User: A helix tyrosine, ringed by nanobody side chains, stands out on this bacterial OmpA family protein.

Target: MNSEKLANGSSQIIIDLLDYLTNNPKIKIEIHGNICCNPNTNDVKLSYRRAKYIFDYLIKNGIATSRLGYHGYGSANPIYKIPEKSYQEELANRRVEILIIEK

Starting nanobody: EVQLQASGGGFVQPGGSLRLSCAASGYNFSTISMGWFRQAPGKEREFVSAIGSSRRPGTYYADSVKGRFTISRDNSKNTVYLQMNSLRAEDTATYYCAPWFGSYGGSIYVRYAYWGQGTQVTVSS

In silico complex, binder last:
Amino acid sequence: MNSEKLANGSSQIIIDLLDYLTNNPKIKIEIHGNICCNPNTNDVKLSYRRAKYIFDYLIKNGIATSRLGYHGYGSANPIYKIPEKSYQEELANRRVEILIIEK
Amino acid sequence: EVQLQASGGGFVQPGGSLRLSCAASGYNFSTISMGWFRQAPGKEREFVSAIGSSRRPGTYYADSVKGRFTISRDNSKNTVYLQMNSLRAEDTATYYCAPWFGSYGGSIYVRYAYWGQGTQVTVSS
């Protein structure tokens, strides 16, 4: 699926993340979107939209923009080399990483 | 500012026991799920155990430590504990504590820019 939306299990992580950020106002994060499969590392549109979806959700729920960064990396930072050898490798590359920044 | 301080590591013989502590400051601790992680030299950091918050209770263990390790928390002291029994050489690592967000579908990963110093556990005869 090339949707910028995430599966329901991923929604629970976002809910927990929102609670964490709300209850710990000094914490900042960066939201890094990634895709599988496409060898064109310049095609970042879907990964950007995935990151932005989470960013917008957090803003809508009260997190200050100064605490949030986001970026789409497309297929530039794969865990497994593209072309992937299996569906499991595709799933691993198709991810959002949340980097927790303290201090 | 927020801080997490892991302590209680040391040298122990195989089969021995250690109790690790993680003191938290600057957090709204009772609302945070907490985890223990470990990293041996030359290996990736791996999950060991986690304990949920008052909103999401439960304990979780990596298969490699089930039955040997017990996680607990004392919210009045803002502290998480890891009781490690029946220690083995492969448990040798630096142990770290951090907020834990669970394992969920493979599409979102949480990483930390800073882990702190951790506490060294060495299991050797």

How do they meet?

Advisor: All structures and binding changes here are computed, not measured. Numbering is sequential along each chain, not an antibody scheme. The nanobody surrounds target Tyr20, while its CDR3 pairs with the target strand spanning Val96 to Ile100. The best design so far is the parent.

User: How does R56M/S107T compare with the starting parent?

Advisor: It probably matches it in the model. Binder residue 56 loses its salt bridge to target Asp16. Binder Thr107 drops the hydrogen bond to target Ser10 but keeps its backbone pairing. New packing by binder Tyr104 may compensate.

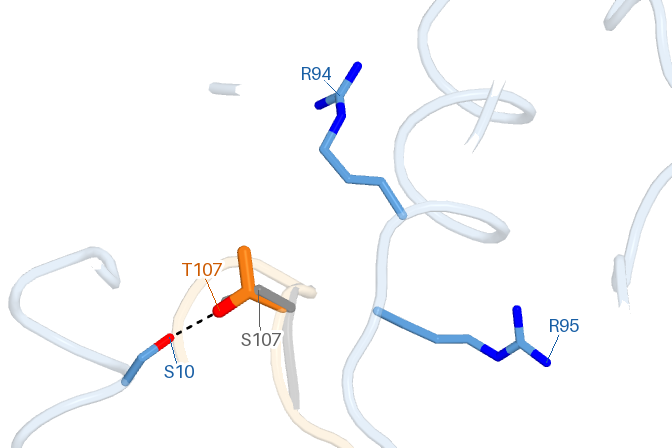
S107T near target Ser10, Arg94 and Arg95, with old side chain gray, new orange and target blue. These views use one predicted model apiece and draw its polar contacts as dashes; the text follows the consensus of the predictions, so the two can differ.

User: Does Y27H/R56N retain, exceed or fall short of the parent's binding?

Advisor: It is predicted to retain it. In CDR1, His27 gives up tyrosine's contacts with target Tyr20 and Glu102. In CDR2, Asn56 still reaches target Asp16, through a hydrogen bond.

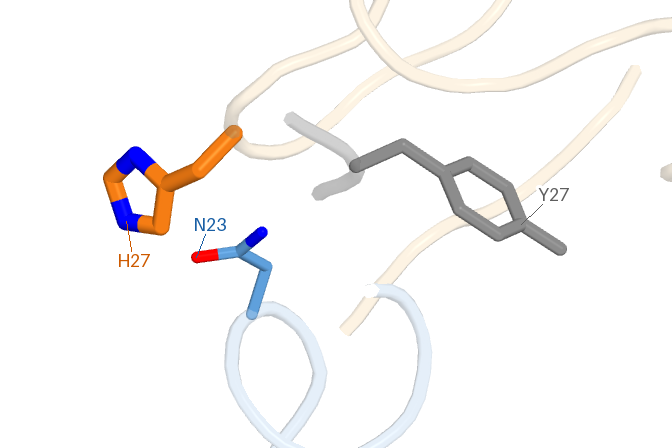
Y27H near target Asn23, with the old binder overlaid on the new pose.

User: If the parent acquires Y104W/Y114K, which way does binding move?

Advisor: Nowhere, according to the prediction. Both CDR3 positions are peripheral: Trp104 has no stable contact, and Lys114 only grazes target Glu102.

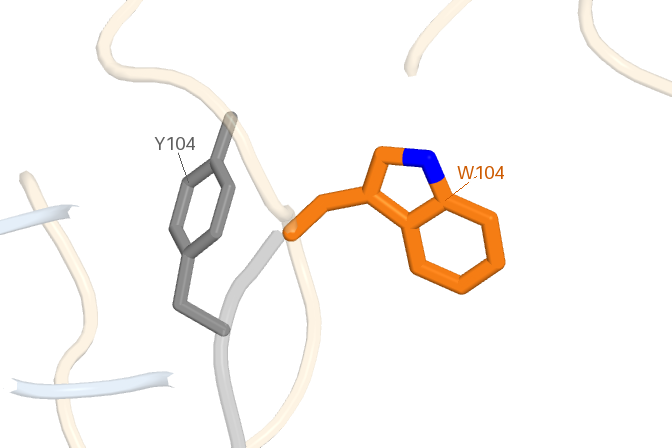
Y104W, with the old binder overlaid on the new pose and no target residue close enough to draw.

User: Is Y27H/I108E bad news?

Advisor: Yes, predicted binding suffers badly, and no reliable pose emerges. Binder Ile108 normally nestles among target Leu6, Ser10, Ile13 and Ile14. Since Y27H was tolerated earlier, a charge in this greasy patch is the likelier culprit.

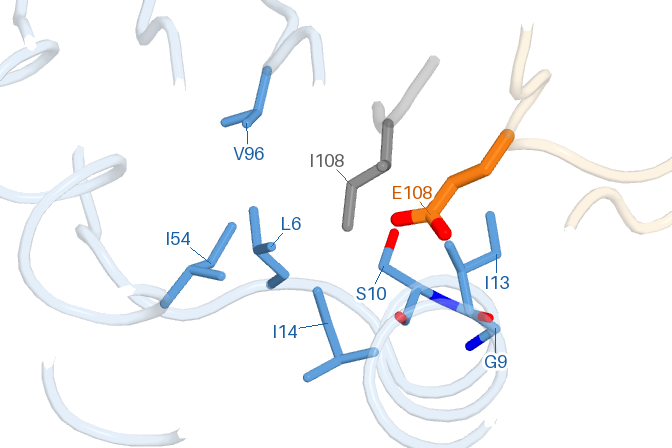
I108E overlaid on the parent's pose, near target Leu6, Ser10, Ile13 and Ile14.

User: Say we introduce R55K/Y112R. Gain, loss or no change?

Advisor: A predicted gain, making this the parent. Binder Lys55 preserves the salt bridge to target Asp19. Binder Arg112 trades packing on target Ile100 for a salt bridge to Glu102, which may help, though neither substitution is tested alone.

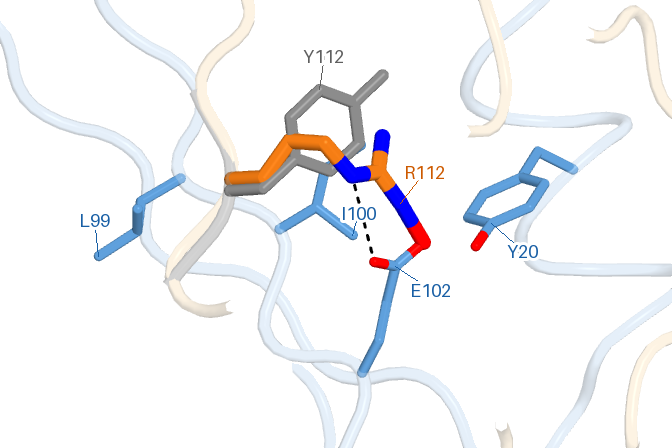
Y112R near target Tyr20, Leu99, Ile100 and Glu102.

User: How does I108E/V110I fare against this parent?

Advisor: It is expected to underperform. Binder Glu108 keeps only target Leu6 from isoleucine's patch, again suggesting a poor fit for charge. Binder Ile110 holds target Ile98 and exchanges Ile100 for Ile13.

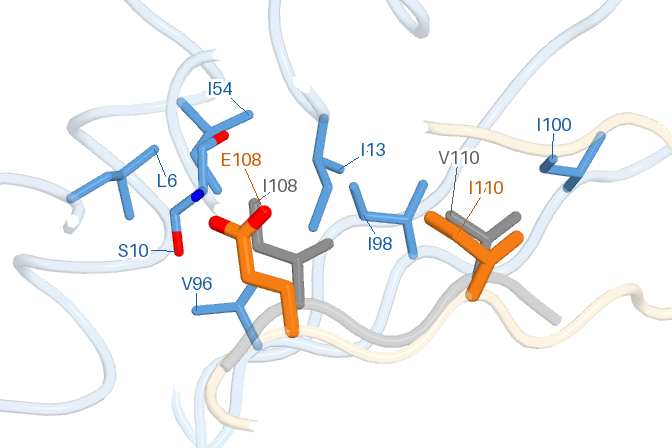
I108E/V110I near target Leu6, Ile13, Ile98 and Ile100.

User: Does Y27I/R111S keep pace?

Advisor: It falls far short in the model, with no dependable pose. Binder Arg111 normally pairs with the target strand and forms a salt bridge to its Glu97, beyond serine's capacity. Binder Tyr27's hydroxyl also disappears, so blame is uncertain.

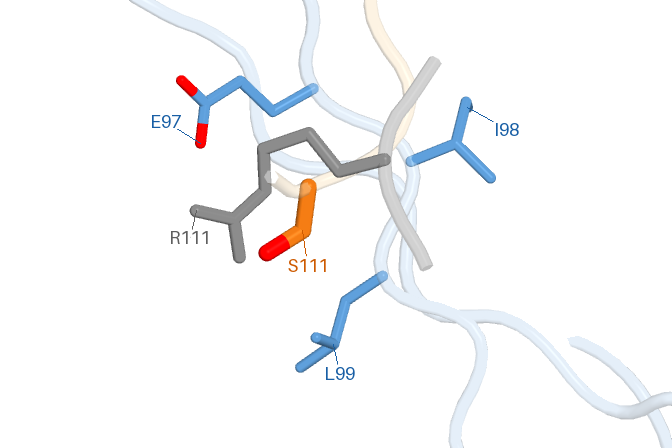
R111S near target Glu97, Ile98 and Leu99.

User: Which way would F101W/I108L move binding?

Advisor: Downward, the model predicts. Binder Trp101 loses target Leu17 while reaching Ile13 and Asp16. Binder Leu108 leaves target Ser10 and adds Val96 and Ile98. Contacts remain plentiful, so shape may be the problem.

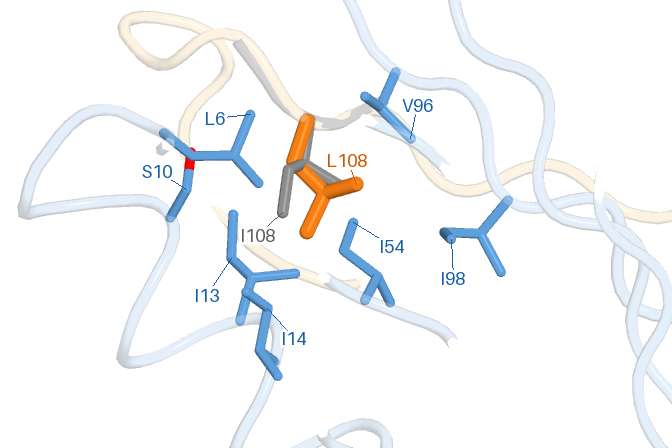
I108L near target Leu6, Ile13, Ile14, Val96 and Ile98.

User: Does K55R/I108V hurt?

Advisor: No, it is predicted to be neutral, and the parent stays. Binder Arg55 keeps the bridge to target Asp19. Binder Val108, branched like isoleucine, covers the same patch except for target Leu6.

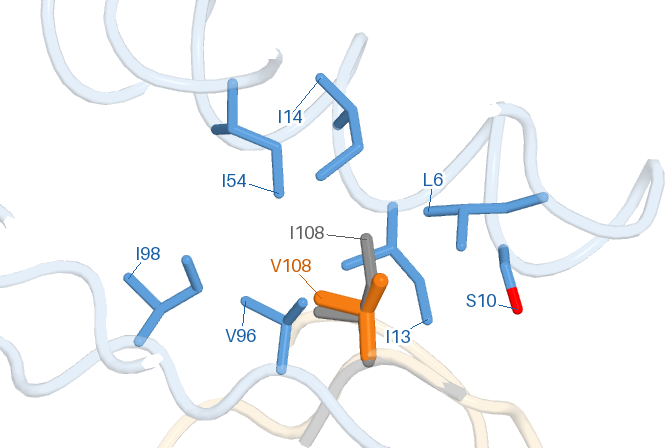
I108V near target Leu6, Ser10, Ile13 and Ile14.

User: Gain or loss with Y104Q/Y109I?

Advisor: A computed gain, and both carry forward. Binder Gln104 gives up packing on target Gly9 and Gln12. Binder Ile109 keeps its backbone bonds to target Val96 and Ile98 and adds packing on Arg95. Isoleucine's preference for strands may contribute.

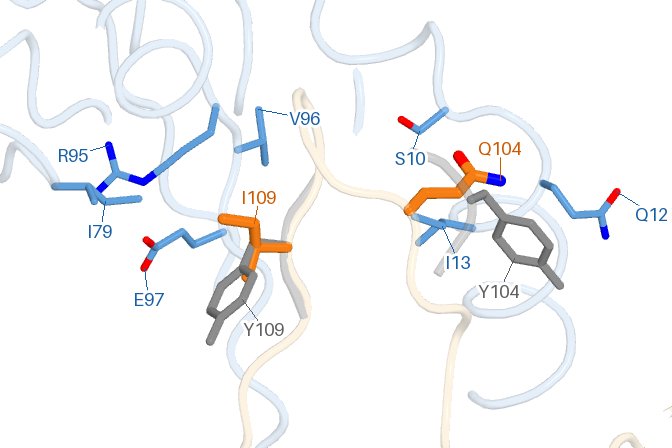
Y104Q/Y109I near target Gln12, Ile13, Arg95 and Val96.

User: How does K55H/Q104W compare?

Advisor: It is predicted to underperform the parent. Binder His55 loses the bridge to target Asp19, and Trp104 finds no lasting partner. The lost charge pair might matter, but the substitutions cannot be separated.

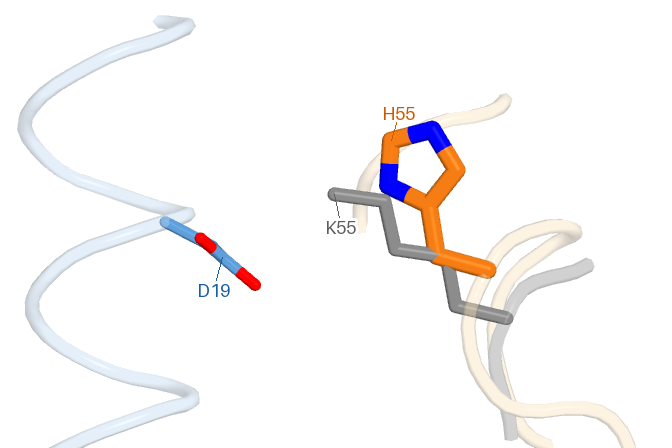
K55H near target Asp19.

User: Does G26A/R112I match the parent?

Advisor: It is expected to fall short. Binder Ala26 brushes target Asn24, as glycine did. Binder Ile112 swaps the bridge to target Glu102 for packing on Ile100. Either that swap or reduced CDR1 flexibility could be responsible.

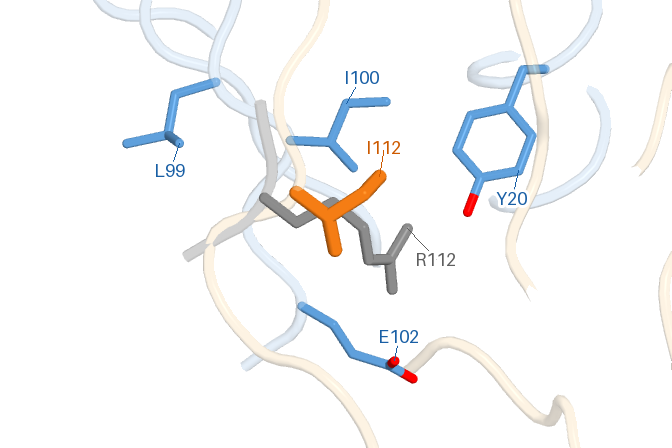
R112I near target Tyr20, Leu99, Ile100 and Glu102.

User: Where would R56Y/R111L take binding?

Advisor: Sharply down in the prediction, leaving no trustworthy pose. Neither replacement can form the parent's salt bridges to target Asp16 and Glu97. Binder position 56 has tolerated losing its charge, so suspicion falls on 111.

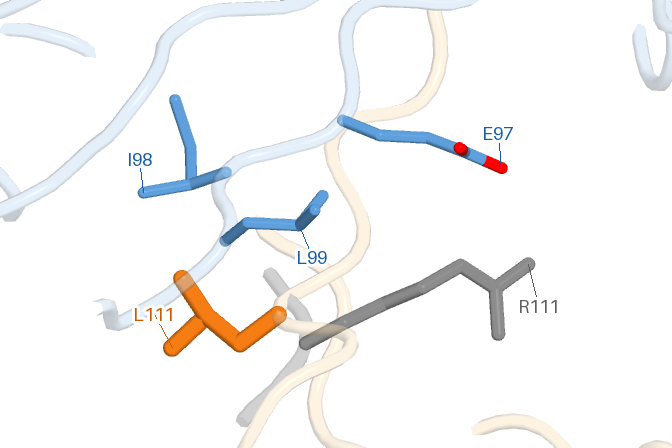
R111L near target Glu97, Ile98 and Leu99.

User: Is K55R/R112P bad news?

Advisor: No, predicted binding rises, giving a new parent. Binder Arg55 still pairs with target Asp19. Pro112 surrenders the bridge to target Glu102, so that bridge is dispensable. Its neighbors Val110 and Arg111 gain packing on target Ile98 and Leu99, although contacts fade elsewhere. Proline may steady CDR3.

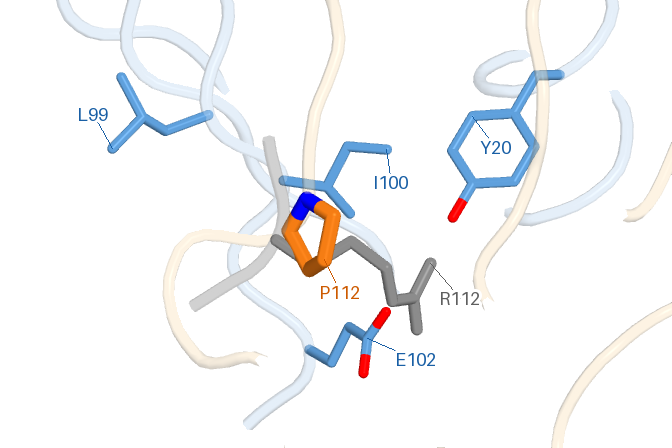
R112P near target Tyr20, Leu99, Ile100 and Glu102.

User: Say we add Y27F/R56K. Any change?

Advisor: A predicted loss. Binder Lys56 keeps the bridge to target Asp16, but Phe27 cannot hydrogen-bond to target Glu102 and only skims Tyr20. Histidine lost these contacts harmlessly in an earlier parent, so they don't fully explain this.

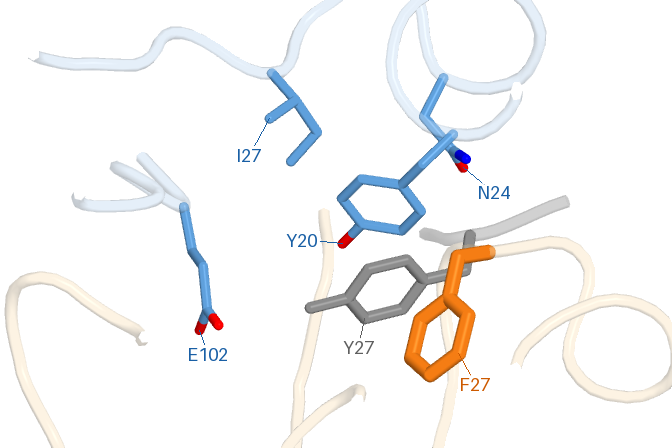
Y27F near target Tyr20, Asn24, Ile27 and Glu102.

User: How does R55L/V110I measure up?

Advisor: It is modelled as about level, so the parent stands. Binder Leu55 abandons target Asp19, while Ile110 adds target Ile13 and Leu17 to valine's contacts. Extra hydrophobic packing may offset the missing bridge.

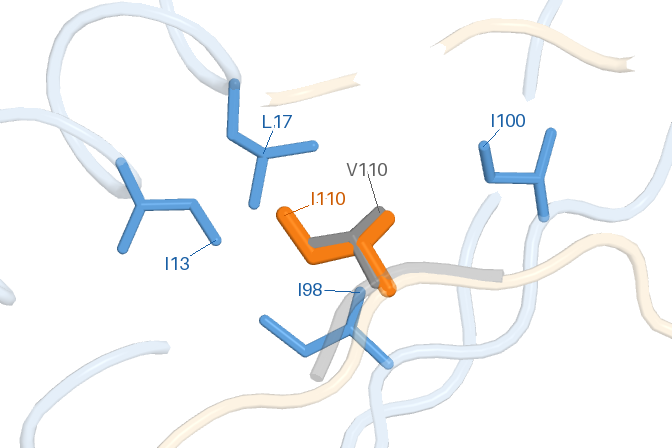
V110I near target Ile13, Leu17, Ile98 and Ile100.

User: Does R56M/R111T retain binding?

Advisor: It is predicted to fall far short, without a credible pose. R56M was tolerated before, which implicates binder Thr111, short and uncharged opposite target Glu97.

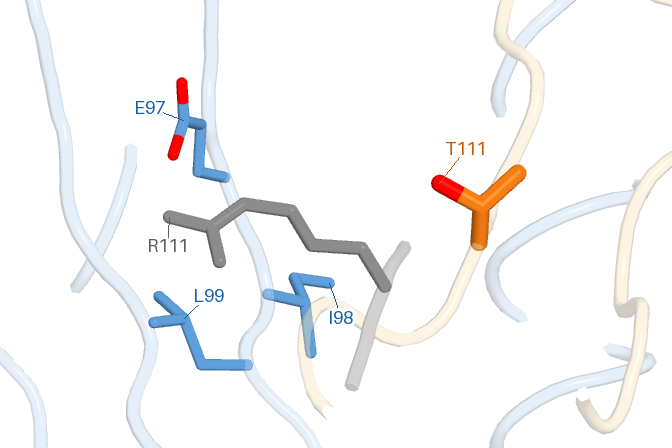
R111T overlaid on the parent's pose, near target Glu97, Ile98 and Leu99.

User: And which direction for V110M/R111A?

Advisor: Computed binding drops steeply, with no convincing pose. Binder Met110 may fit poorly against target Ile98 and Ile100, but Ala111 again removes the partner for target Glu97. Backbone bonds remain chemically possible, suggesting that arginine's side chain secures the pairing.

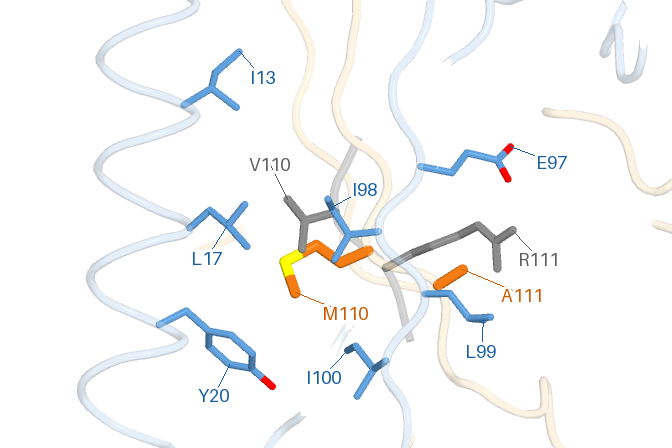
V110M/R111A near target Glu97, Ile98, Leu99 and Ile100.

User: Which design is best overall, and what does this target want?

Advisor: The best carries Y104Q/Y109I/Y112P, with binder position 55 back to arginine. It is predicted to bind far better than the start.

Final sequence: EVQLQASGGGFVQPGGSLRLSCAASGYNFSTISMGWFRQAPGKEREFVSAIGSSRRPGTYYADSVKGRFTISRDNSKNTVYLQMNSLRAEDTATYYCAPWFGSQGGSIIVRPAYWGQGTQVTVSS

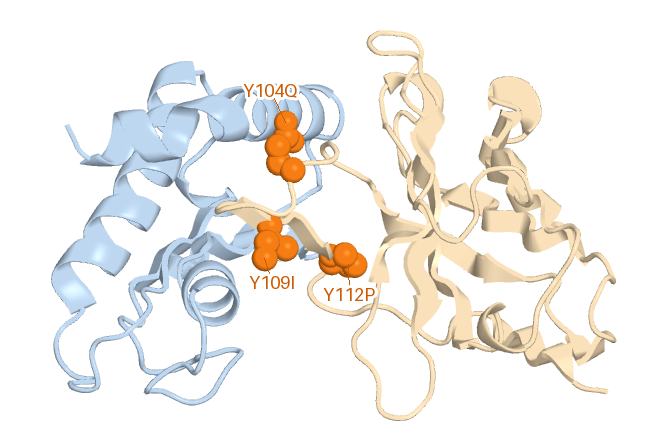
The final complex, target pale blue and binder pale orange, with changed side chains as orange spheres.

The predictions favor a CDR3 whose backbone pairs with target Val96, Ile98 and Ile100, with binder Arg111 facing target Glu97. Every design replacing that arginine loses its pose, though each carries another substitution too.

They also favor branched hydrophobic binder residues: isoleucine or valine at 108 against the target helix, and at 110 against target Ile98 and Ile100. Ile109, Pro112 and Gln104 each arrive in an improving pair, so their individual worth is uncertain.

Around target Tyr20, the best design keeps binder Tyr27, Ile32, Pro99 and Phe101. Positive residues at binder 55 and 56 suit target Asp19 and Asp16 but are negotiable. Above all, the predictions argue against replacing binder Arg111 or putting a negative charge at 108.